# Fitting a nanobody to a head-to-tail adaptor

The surface this nanobody covers on its target, a head-to-tail adaptor, is built from helices. Alanines and branched hydrophobic side chains make up much of it, with charged and polar groups among them.

Target sequence: MINDTDKAVTLEFPDAETAYAGAPSVIGEIGWVAEQAALRPIGVQLGREFWLRKAAVLDRIALNEVAEYSAEVAEDAVQAAASAALRLIEFDEQNHNDSGRSGPGSLRFWDPIVGAGRRAYVRQQYLSWSLSQGS

Starting nanobody: QVKLEESGGGLVQAGGSLRLSCAASGRTFSTYTMGWFRQTPGKERELVAAITSRRGSTHYADSVKGRFTISRDNAKSTVYLQMNSLKPEDTAVYYCAAFYGTDFGSYWGPGTQVTVSS

The two are predicted to dock like this:
């Protein structure tokens, strides 16, 4: 039997398969993010969902390219994923969201110097967000 | 900023081929994901093909897999869509788009009409 405390600990460090199990297709997410940016009224800031889904799809692309190609080919995708992850982290810090949307406990266990730590934050946040949509 | 201009659209019979081109101007073309959307009247735009930055992977909608091929030439700042085995349902305005660049913006061309007749 898994209680709420065990679920919270399990969610802190999800792998990509767990984090993205319910995610829509990569091509669909690429299109959604591109259209949200294009449809934005002048002066209206994009919300957290946009930055989260953008970081998530770039993380998925980078994972696919690392799995399918050489490190040289995948380098641009990995950098893009790390940059988008950093943007989400900066968004969350600017808004100081302590509401628990990212789960119970601390929201800060990423490494801003290492891109892999930034991308791990995205996976944790995406899983937490997607579960909140389904409950 | 990136400015985009499509070309290569037109009228073609079913089963035929067309090659769309999208010329980009502006800095850092190679850092953008480039894609082709299409839109028919009364329907939402659909991203049918995307190629990630510089030398990245390609992604296709199921409706065009095996028939369409996206490619890029970073030296010429140009992205291409080779469309083979065209069907009447491929009739649409096709838009070139650049997105996921360093400025996090999304840029679109004015579109080019593709009409596939029976």
């Amino acid at each position: 039997m898994i209680n709420d405390t065990d679920k919270a600990v399990t969610l802190e460090f999800p792998d990509a398969e767990t984090a993205y199990a319910g995610a829509p297709s990569v091509i669909g997410e690429i299109g959604w993010v591109a259209e949200q940016a294009a449809l934005r009224p002048i002066g209206v800031q994009l919300g957290r969902e946009f930055w989260l889904r953008k970081a998530a799809v770039l993380d998925r692309i980078a994972l696919n390219e690392v799995a399918e190609y050489s490190a040289e080919v995948a380098e641009d995708a990995v950098q893009a994923a790390a940059s988008a992850a950093l943007r989400l982290i900066e968004f969350d810090e600017q808004n100081h969201n302590d509401s628990g949307r990212s789960g119970p406990g601390s929201l800060r266990f990423w490494d801003p110097i290492v891109g892999a730590g930034r991308r791990a934050y995205v996976r944790q946040q995406y899983l937490s967000w997607s579960l909140s949509q389904g409950s | 900023q990136v400015k985009l201009e499509e070309s290569g659209g037109g009228l073609v019979q079913a089963g035929g081929s067309l090659r769309l081109s999208c010329a980009a101007s502006g800095r850092t073309f190679s850092t953008y994901t480039m894609g082709w959307f299409r839109q028919t009247p009364g329907k939402e735009r659909e991203l049918v093909a995307a190629i990630t930055s510089r030398r990245g992977s390609t992604h296709y909608a199921d409706s065009v897999k095996g028939r369409f091929t996206i490619s890029r030439d970073n030296a010429k700042s140009t992205v291409y869509l080779q469309m083979n085995s065209l069907k009447p349902e491929d009739t649409a305005v096709y838009y070139c788009a650049a997105f996921y660049g360093t400025d996090f913006g999304s840029y679109w061309g004015p579109g080019t009409q593709v009409t596939v007749s029976s």

Every structure and binding outcome here comes from computational prediction rather than measurement. Residues are numbered sequentially along each chain, not by an antibody scheme. Each design is compared with the parent sequence, the best one up to that point.

## H59W

What's the verdict on H59W? Favourable: predicted binding improves greatly. The binder's His59, in CDR2, only grazes target Val26, Ile27, Ile30 and Ile61. Tryptophan rests against all of them and Asn64, probably because its broader ring covers hydrophobic surface that histidine leaves exposed. Trp59 joins the parent sequence.

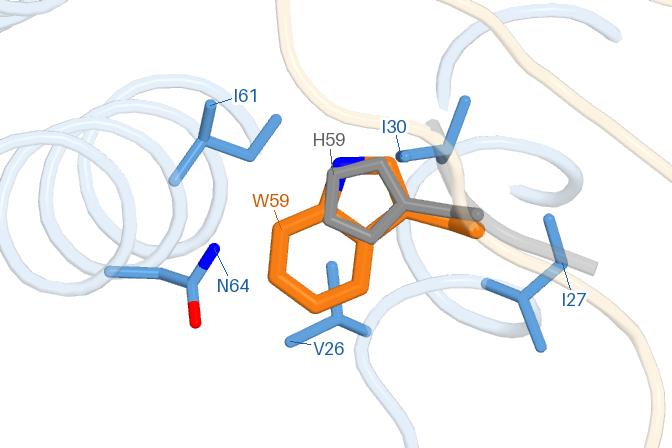
H59W beside target Val26, Ile27, Ile30, Ile61 and Asn64, with the old side chain gray, the new one orange and target residues blue. These views use one predicted model apiece and draw its polar contacts as dashes; the text goes by what most predictions agree on, which may be fewer bonds.

## R54E, S57G and G105R

Does this design outperform the parent sequence? No, it is predicted to bind far worse. In the parent, binder Arg54 forms a salt bridge with target Asp76, and the backbone of binder Ser57 hydrogen-bonds to target Glu65. The variant cannot be placed reliably, so repulsion between the new glutamate and Asp76 is only a plausible explanation.

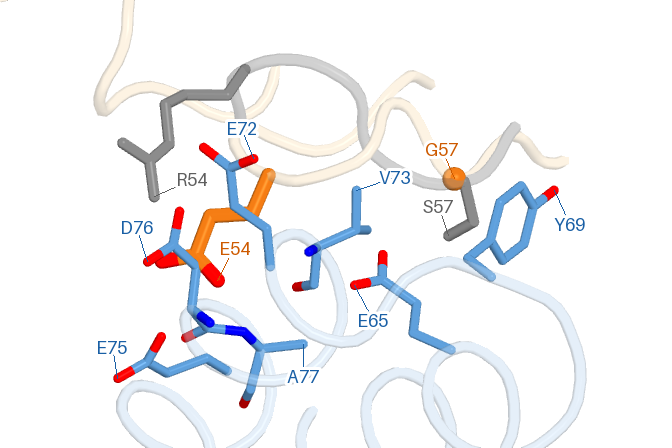
S57G and R54E overlaid on the parent's pose, near target Glu65 and Asp76.

## R54G, F99Y, F104S and S106G

Does this variant retain less affinity than its parent? Yes, far less in the prediction, and its position is uncertain. Glycine cannot keep Arg54's salt bridge to target Asp76, and serine lacks the ring that binder Phe104 lays against target Leu46 and Trp51. Either loss could matter, as could the other replacements.

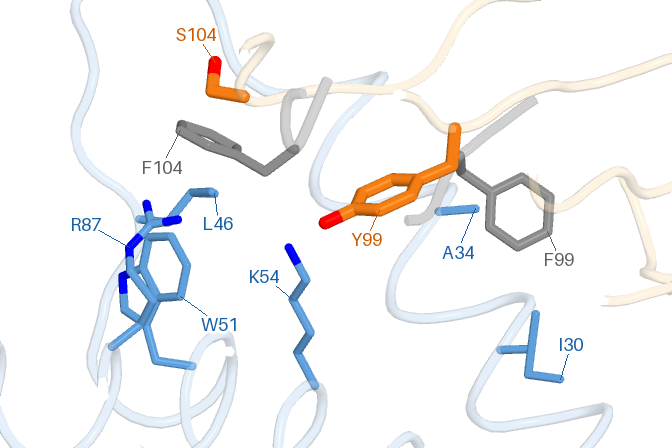
F99Y and F104S overlaid on the parent's pose, near target Ile30, Ala34, Leu46 and Trp51.

## W59H, Y100F and F104Y

Would these replacements hurt the binder's grip? Yes, they are expected to weaken it. Binder His59 keeps only target Ile30 from the patch that tryptophan covers. In CDR3, Phe100 adds contact with target Val57 and Leu58 but loses tyrosine's hydrogen bond to the Ile30 backbone, while binder Tyr104 trades target Leu46 for Arg40 and Arg87. The gains apparently fail to offset the losses.

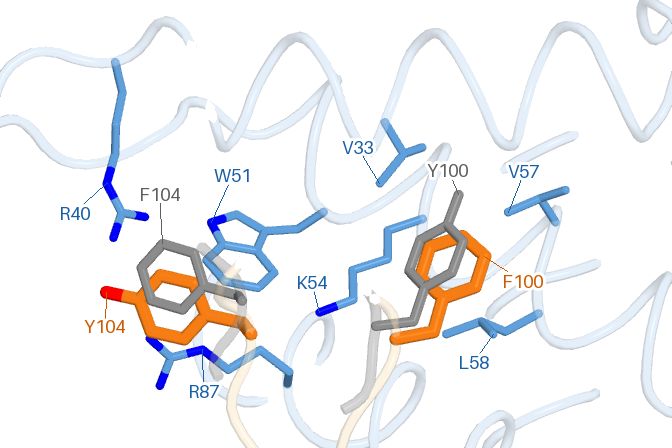
Y100F and F104Y among target Arg40, Trp51, Val57, Leu58 and Arg87.

## F99Y, G105E and S106H

What happens if we go with these CDR3 replacements? Modelled binding gets much weaker. The parent's Phe99 lies against target Ile30 and Ala34, and its Ser106 hydrogen-bonds to the Ala34 backbone. Extra bulk and polarity may fit poorly beside this helix, but there is no dependable structure to confirm that.

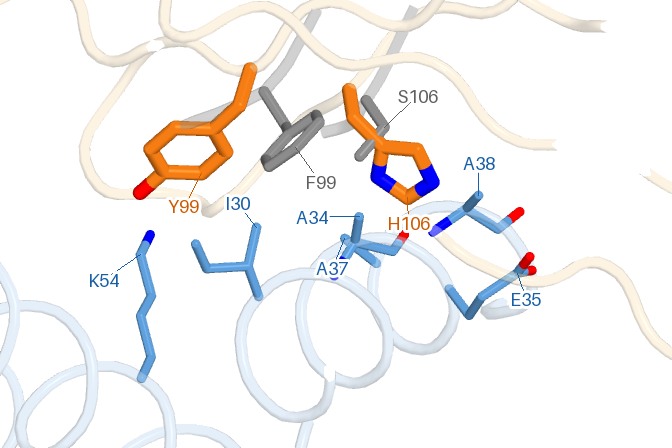
F99Y and S106H overlaid on the parent's pose, near target Ile30, Ala34 and Ala37.

## S106N

What's the verdict on S106N? Neutral, with predicted binding about unchanged. Binder Asn106 gives up serine's hydrogen bond to the backbone of target Ala34 and merely brushes Ala37 and Ala38. That bond therefore seems dispensable. The parent sequence keeps serine.

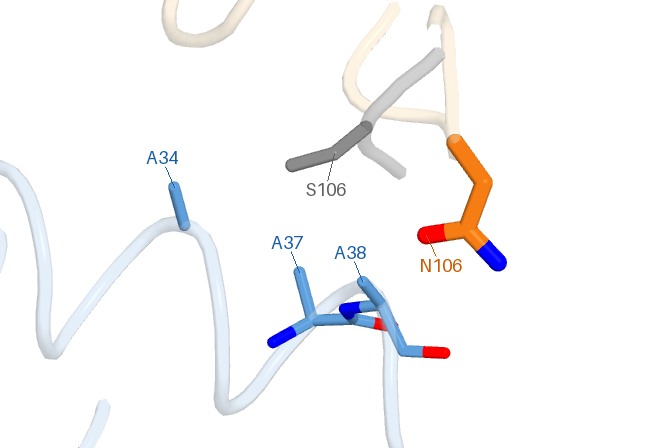
S106N beside target Ala34, Ala37 and Ala38.

## Y32L, T33L and T102I

Does this design outperform the parent sequence? Yes, it is predicted to bind better. None of the old side chains holds a steady contact. Now, in CDR1, Leu32 meets target Ala77 and Leu33 meets target Ile30 and Ile61, while CDR3's Ile102 reaches target Ser83 and Ala84.

The added hydrophobic contact probably outweighs hydrogen bonds lost elsewhere, though the credit cannot be divided here. All three replacements are carried forward.

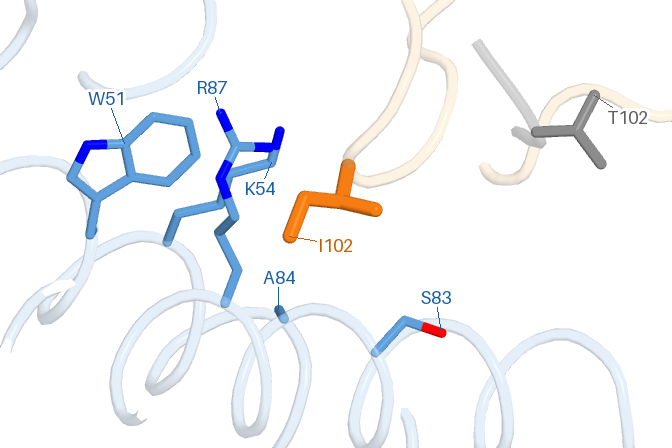
T102I near target Ser83 and Ala84, with the old binder laid onto the new pose.

## G56L, S57I, W59L and I102L

Does this variant retain less affinity? Yes, its computed affinity is far lower. Binder Ile57 cannot make serine's hydrogen bonds to target Asn64 and Glu65, and binder Leu59 keeps only target Ile27 of tryptophan's partners. Binder Leu102 still meets target Ser83 and Ala84, which makes the CDR2 losses the likelier cause.

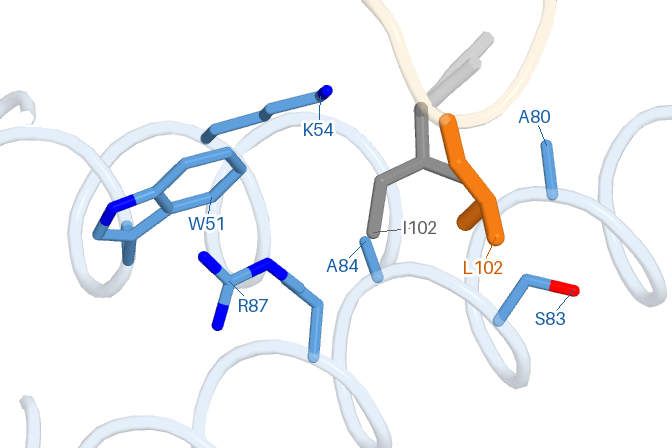
I102L near target Lys54, Ser83 and Ala84.

## L33I, W59M and I102E

Would this combination hurt the grip? Yes, modelled binding weakens. Binder Ile33 loses leucine's close fit with target Ile30 and Ile61, and Met59 misses target Ile61 and Asn64. Binder Glu102 gains a backbone hydrogen bond to target Lys54 but leaves Ser83 and Ala84. Thinner packing at several sites may explain the decline.

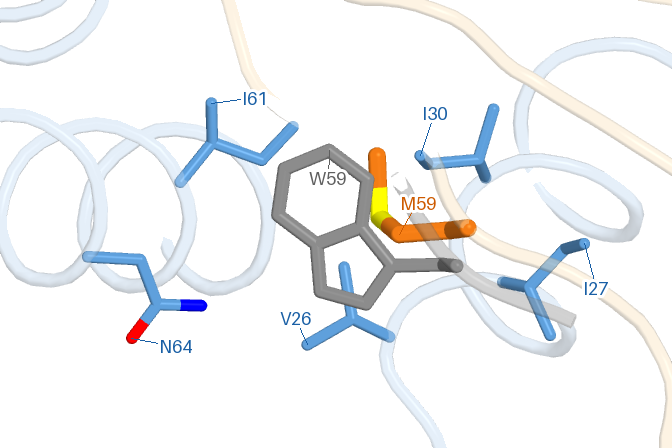
W59M beside target Val26, Ile27, Ile30, Ile61 and Asn64.

## L33R, T52E and S57L

What happens to binding with these replacements? It is predicted to fall sharply, and no trustworthy pose emerges. Judging from the parent, binder Arg33 would bring charge against target Ile30 and Ile61, and binder Glu52 would face the like charge of target Glu65. Binder Leu57 also lacks serine's hydrogen-bonding hydroxyl.

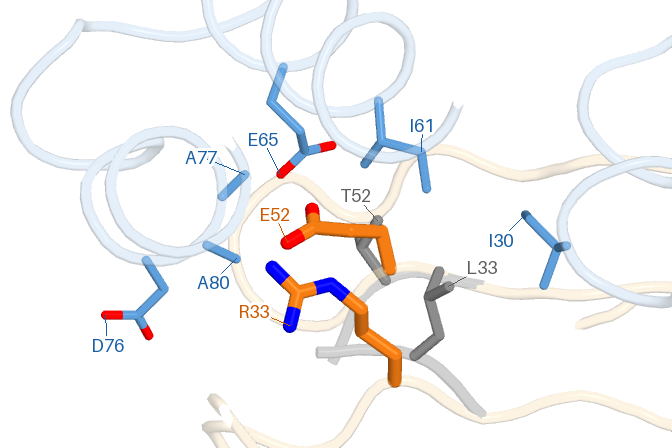
L33R and T52E overlaid on the parent's pose, near target Ile30, Ile61 and Glu65.

## G105D

What's the verdict on G105D? Neutral: computed binding stays about level. Neither glycine nor aspartate at this CDR3 position makes lasting contact with the target, which probably explains why the charge is tolerated. The replacement is not kept.

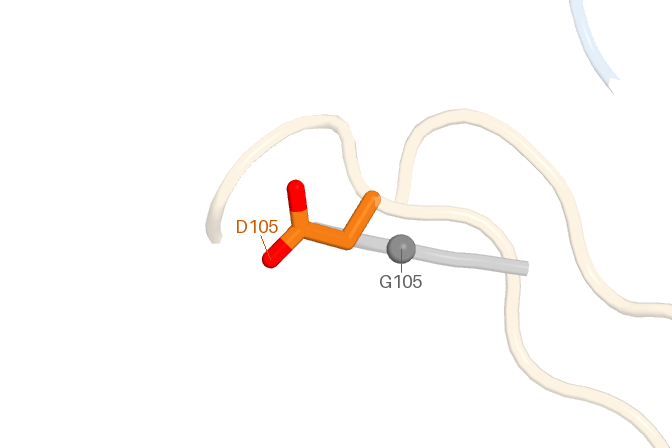
G105D, with no target residue near enough to draw.

## W59L, F99M and I102L

Does this design outperform its parent? No, it underperforms in the prediction. Binder Leu59 loses target Ile61 and Asn64, and Leu102 only skims target Ser83, although binder Met99 adds target Ile30. The whole nanobody shifts, and its Leu32 leaves target Ala77, so the cost may extend beyond the edited positions.

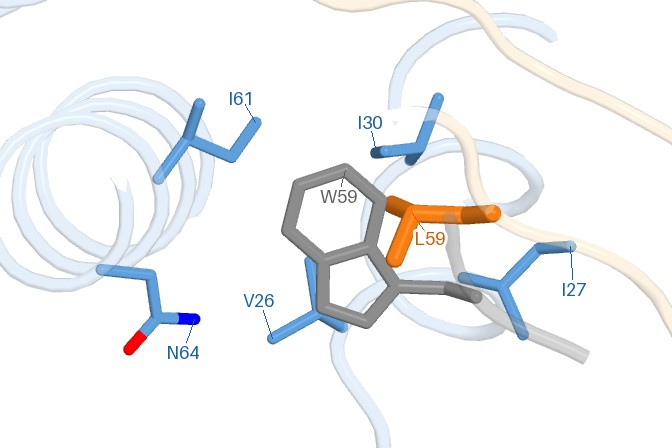
W59L beside target Val26, Ile27, Ile61 and Asn64.

## G56N, Y100W, D103T and S106N

Does this variant retain less affinity than the parent sequence? No, it is predicted to hold more. Binder Tyr100 has no steady contact in this parent, whereas Trp100 settles against target Ile30, Val33, Val57 and Leu58, a nonpolar patch suited to a large ring. Binder Asn56 makes a backbone hydrogen bond to target Tyr69, and its neighbour Arg55 gains a salt bridge with target Glu65.

Binder Thr103 and Asn106 make little or no contact, so they look less important, though no replacement is isolated here. All four enter the parent sequence.

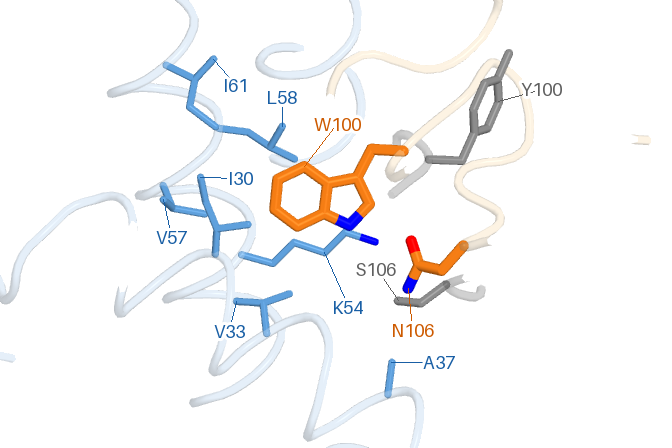
Y100W and S106N among target Ile30, Val33, Ala37, Val57 and Leu58.

## R55G, N56G and W59H

Would these CDR2 replacements hurt the grip? Yes, they are expected to weaken it greatly. Binder Gly55 loses all of arginine's contacts, including salt bridges with target Glu65 and Asp76. Binder Gly56 drops the bond to target Tyr69, and His59 reaches only target Val26 and Ile27. Polar and hydrophobic losses probably add up.

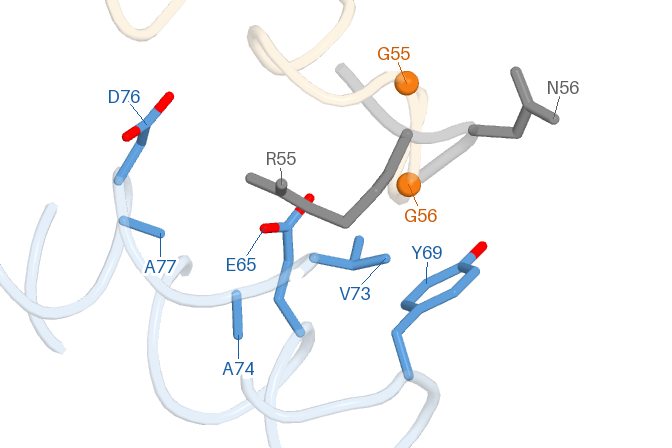
R55G and N56G near target Glu65, Tyr69, Val73 and Asp76.

## L32Y

What happens if binder position 32 returns to tyrosine? Predicted binding gets much weaker. Tyr32 still meets target Ala77 but exchanges Asp76 for Leu58. Meanwhile, binder Arg55 loses its salt bridge to target Asp76 and its contact with Ala74. This lone replacement shows that leucine matters in this parent, perhaps because the larger ring disturbs how CDR2 sits.

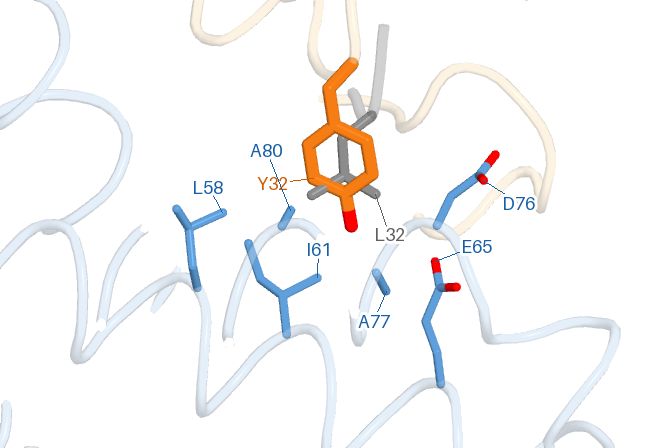
L32Y among target Leu58, Asp76 and Ala77.

## T52S, R54H, R55Y and S57N

What's the verdict on this CDR2 design? Unfavourable, with far weaker modelled binding. Every new side chain makes a hydrogen bond, yet binder Tyr55 cannot reproduce arginine's salt bridges to target Glu65 and Asp76, and binder Asn57 keeps only the bond to target Asn64. Neutral hydrogen bonds may be a poor substitute for charge pairing on this acidic patch.

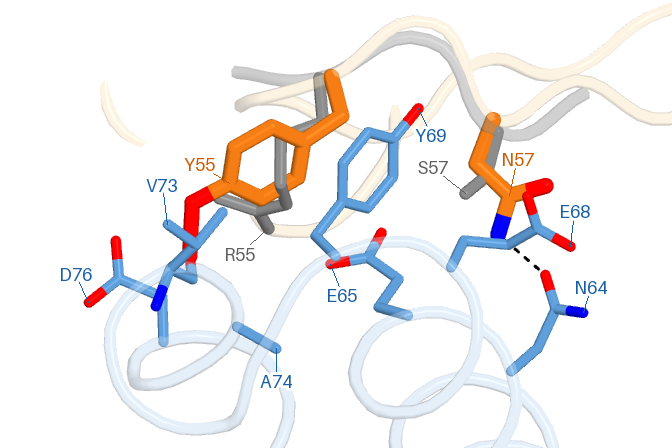
R55Y and S57N near target Asn64, Glu65, Val73 and Asp76.

## N56R, S57G, W59Y and F104L

Does this design outperform the parent sequence? No, it is predicted to bind less well. Binder Tyr59 keeps much of tryptophan's reach, and Arg56 lies against target Tyr69 and Val73. However, binder Gly57 loses the hydrogen bonds to target Asn64 and Glu65, and binder Arg55 no longer pairs with Glu65. These polar losses may be responsible, though binder Leu104 also swaps target Ser83 for Phe50 and Trp51.

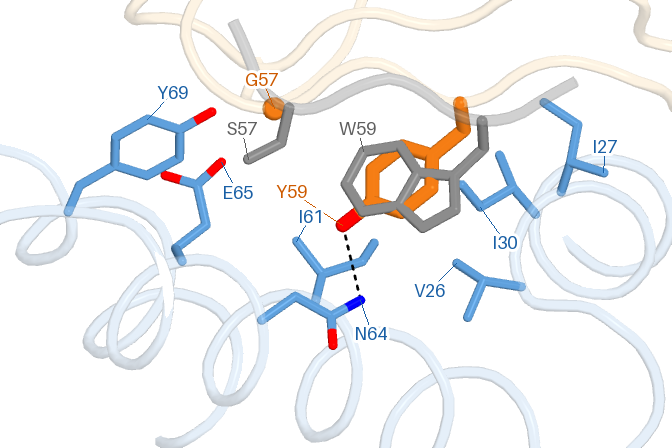
W59Y and S57G near target Val26, Ile27, Ile61, Asn64 and Glu65.

## What this target wants from a binder

The best design carries Y32L, T33L, G56N, H59W, Y100W, T102I, D103T and S106N. It is predicted to bind far better than the start, with a confidently modelled interface.

Its sequence: QVKLEESGGGLVQAGGSLRLSCAASGRTFSTLLMGWFRQTPGKERELVAAITSRRNSTWYADSVKGRFTISRDNAKSTVYLQMNSLKPEDTAVYYCAAFWGITFGNYWGPGTQVTVSS

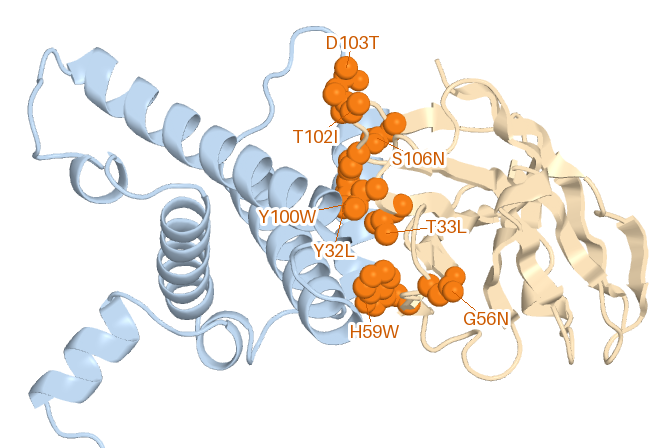
The final complex, with the target pale blue, the binder pale orange and side chains that differ from the start as orange spheres.

The predictions favour broad aromatic rings on the target's hydrophobic patches: binder Trp59 over target Val26, Ile27 and Ile61, and binder Trp100 over target Ile30, Val33, Val57 and Leu58. They also favour leucines at binder positions 32 and 33. Of these, only Trp59 and Leu32 are supported by single replacements. The binder's unchanged Phe37, Leu47 and Phe99 add packing around target Ile30 and Gly31, and its Arg45 pairs with target Glu35.

On the polar side, the predictions favour a positive charge at binder position 55, bridging target Glu65 and Asp76, and a small hydroxyl side chain at binder position 57 for target Asn64 and Glu65. They argue against tyrosine at binder position 32 and, from combined replacements, against smaller side chains at 59, charge at 33, and acidic residues at 52 or 54 facing the target's own acids.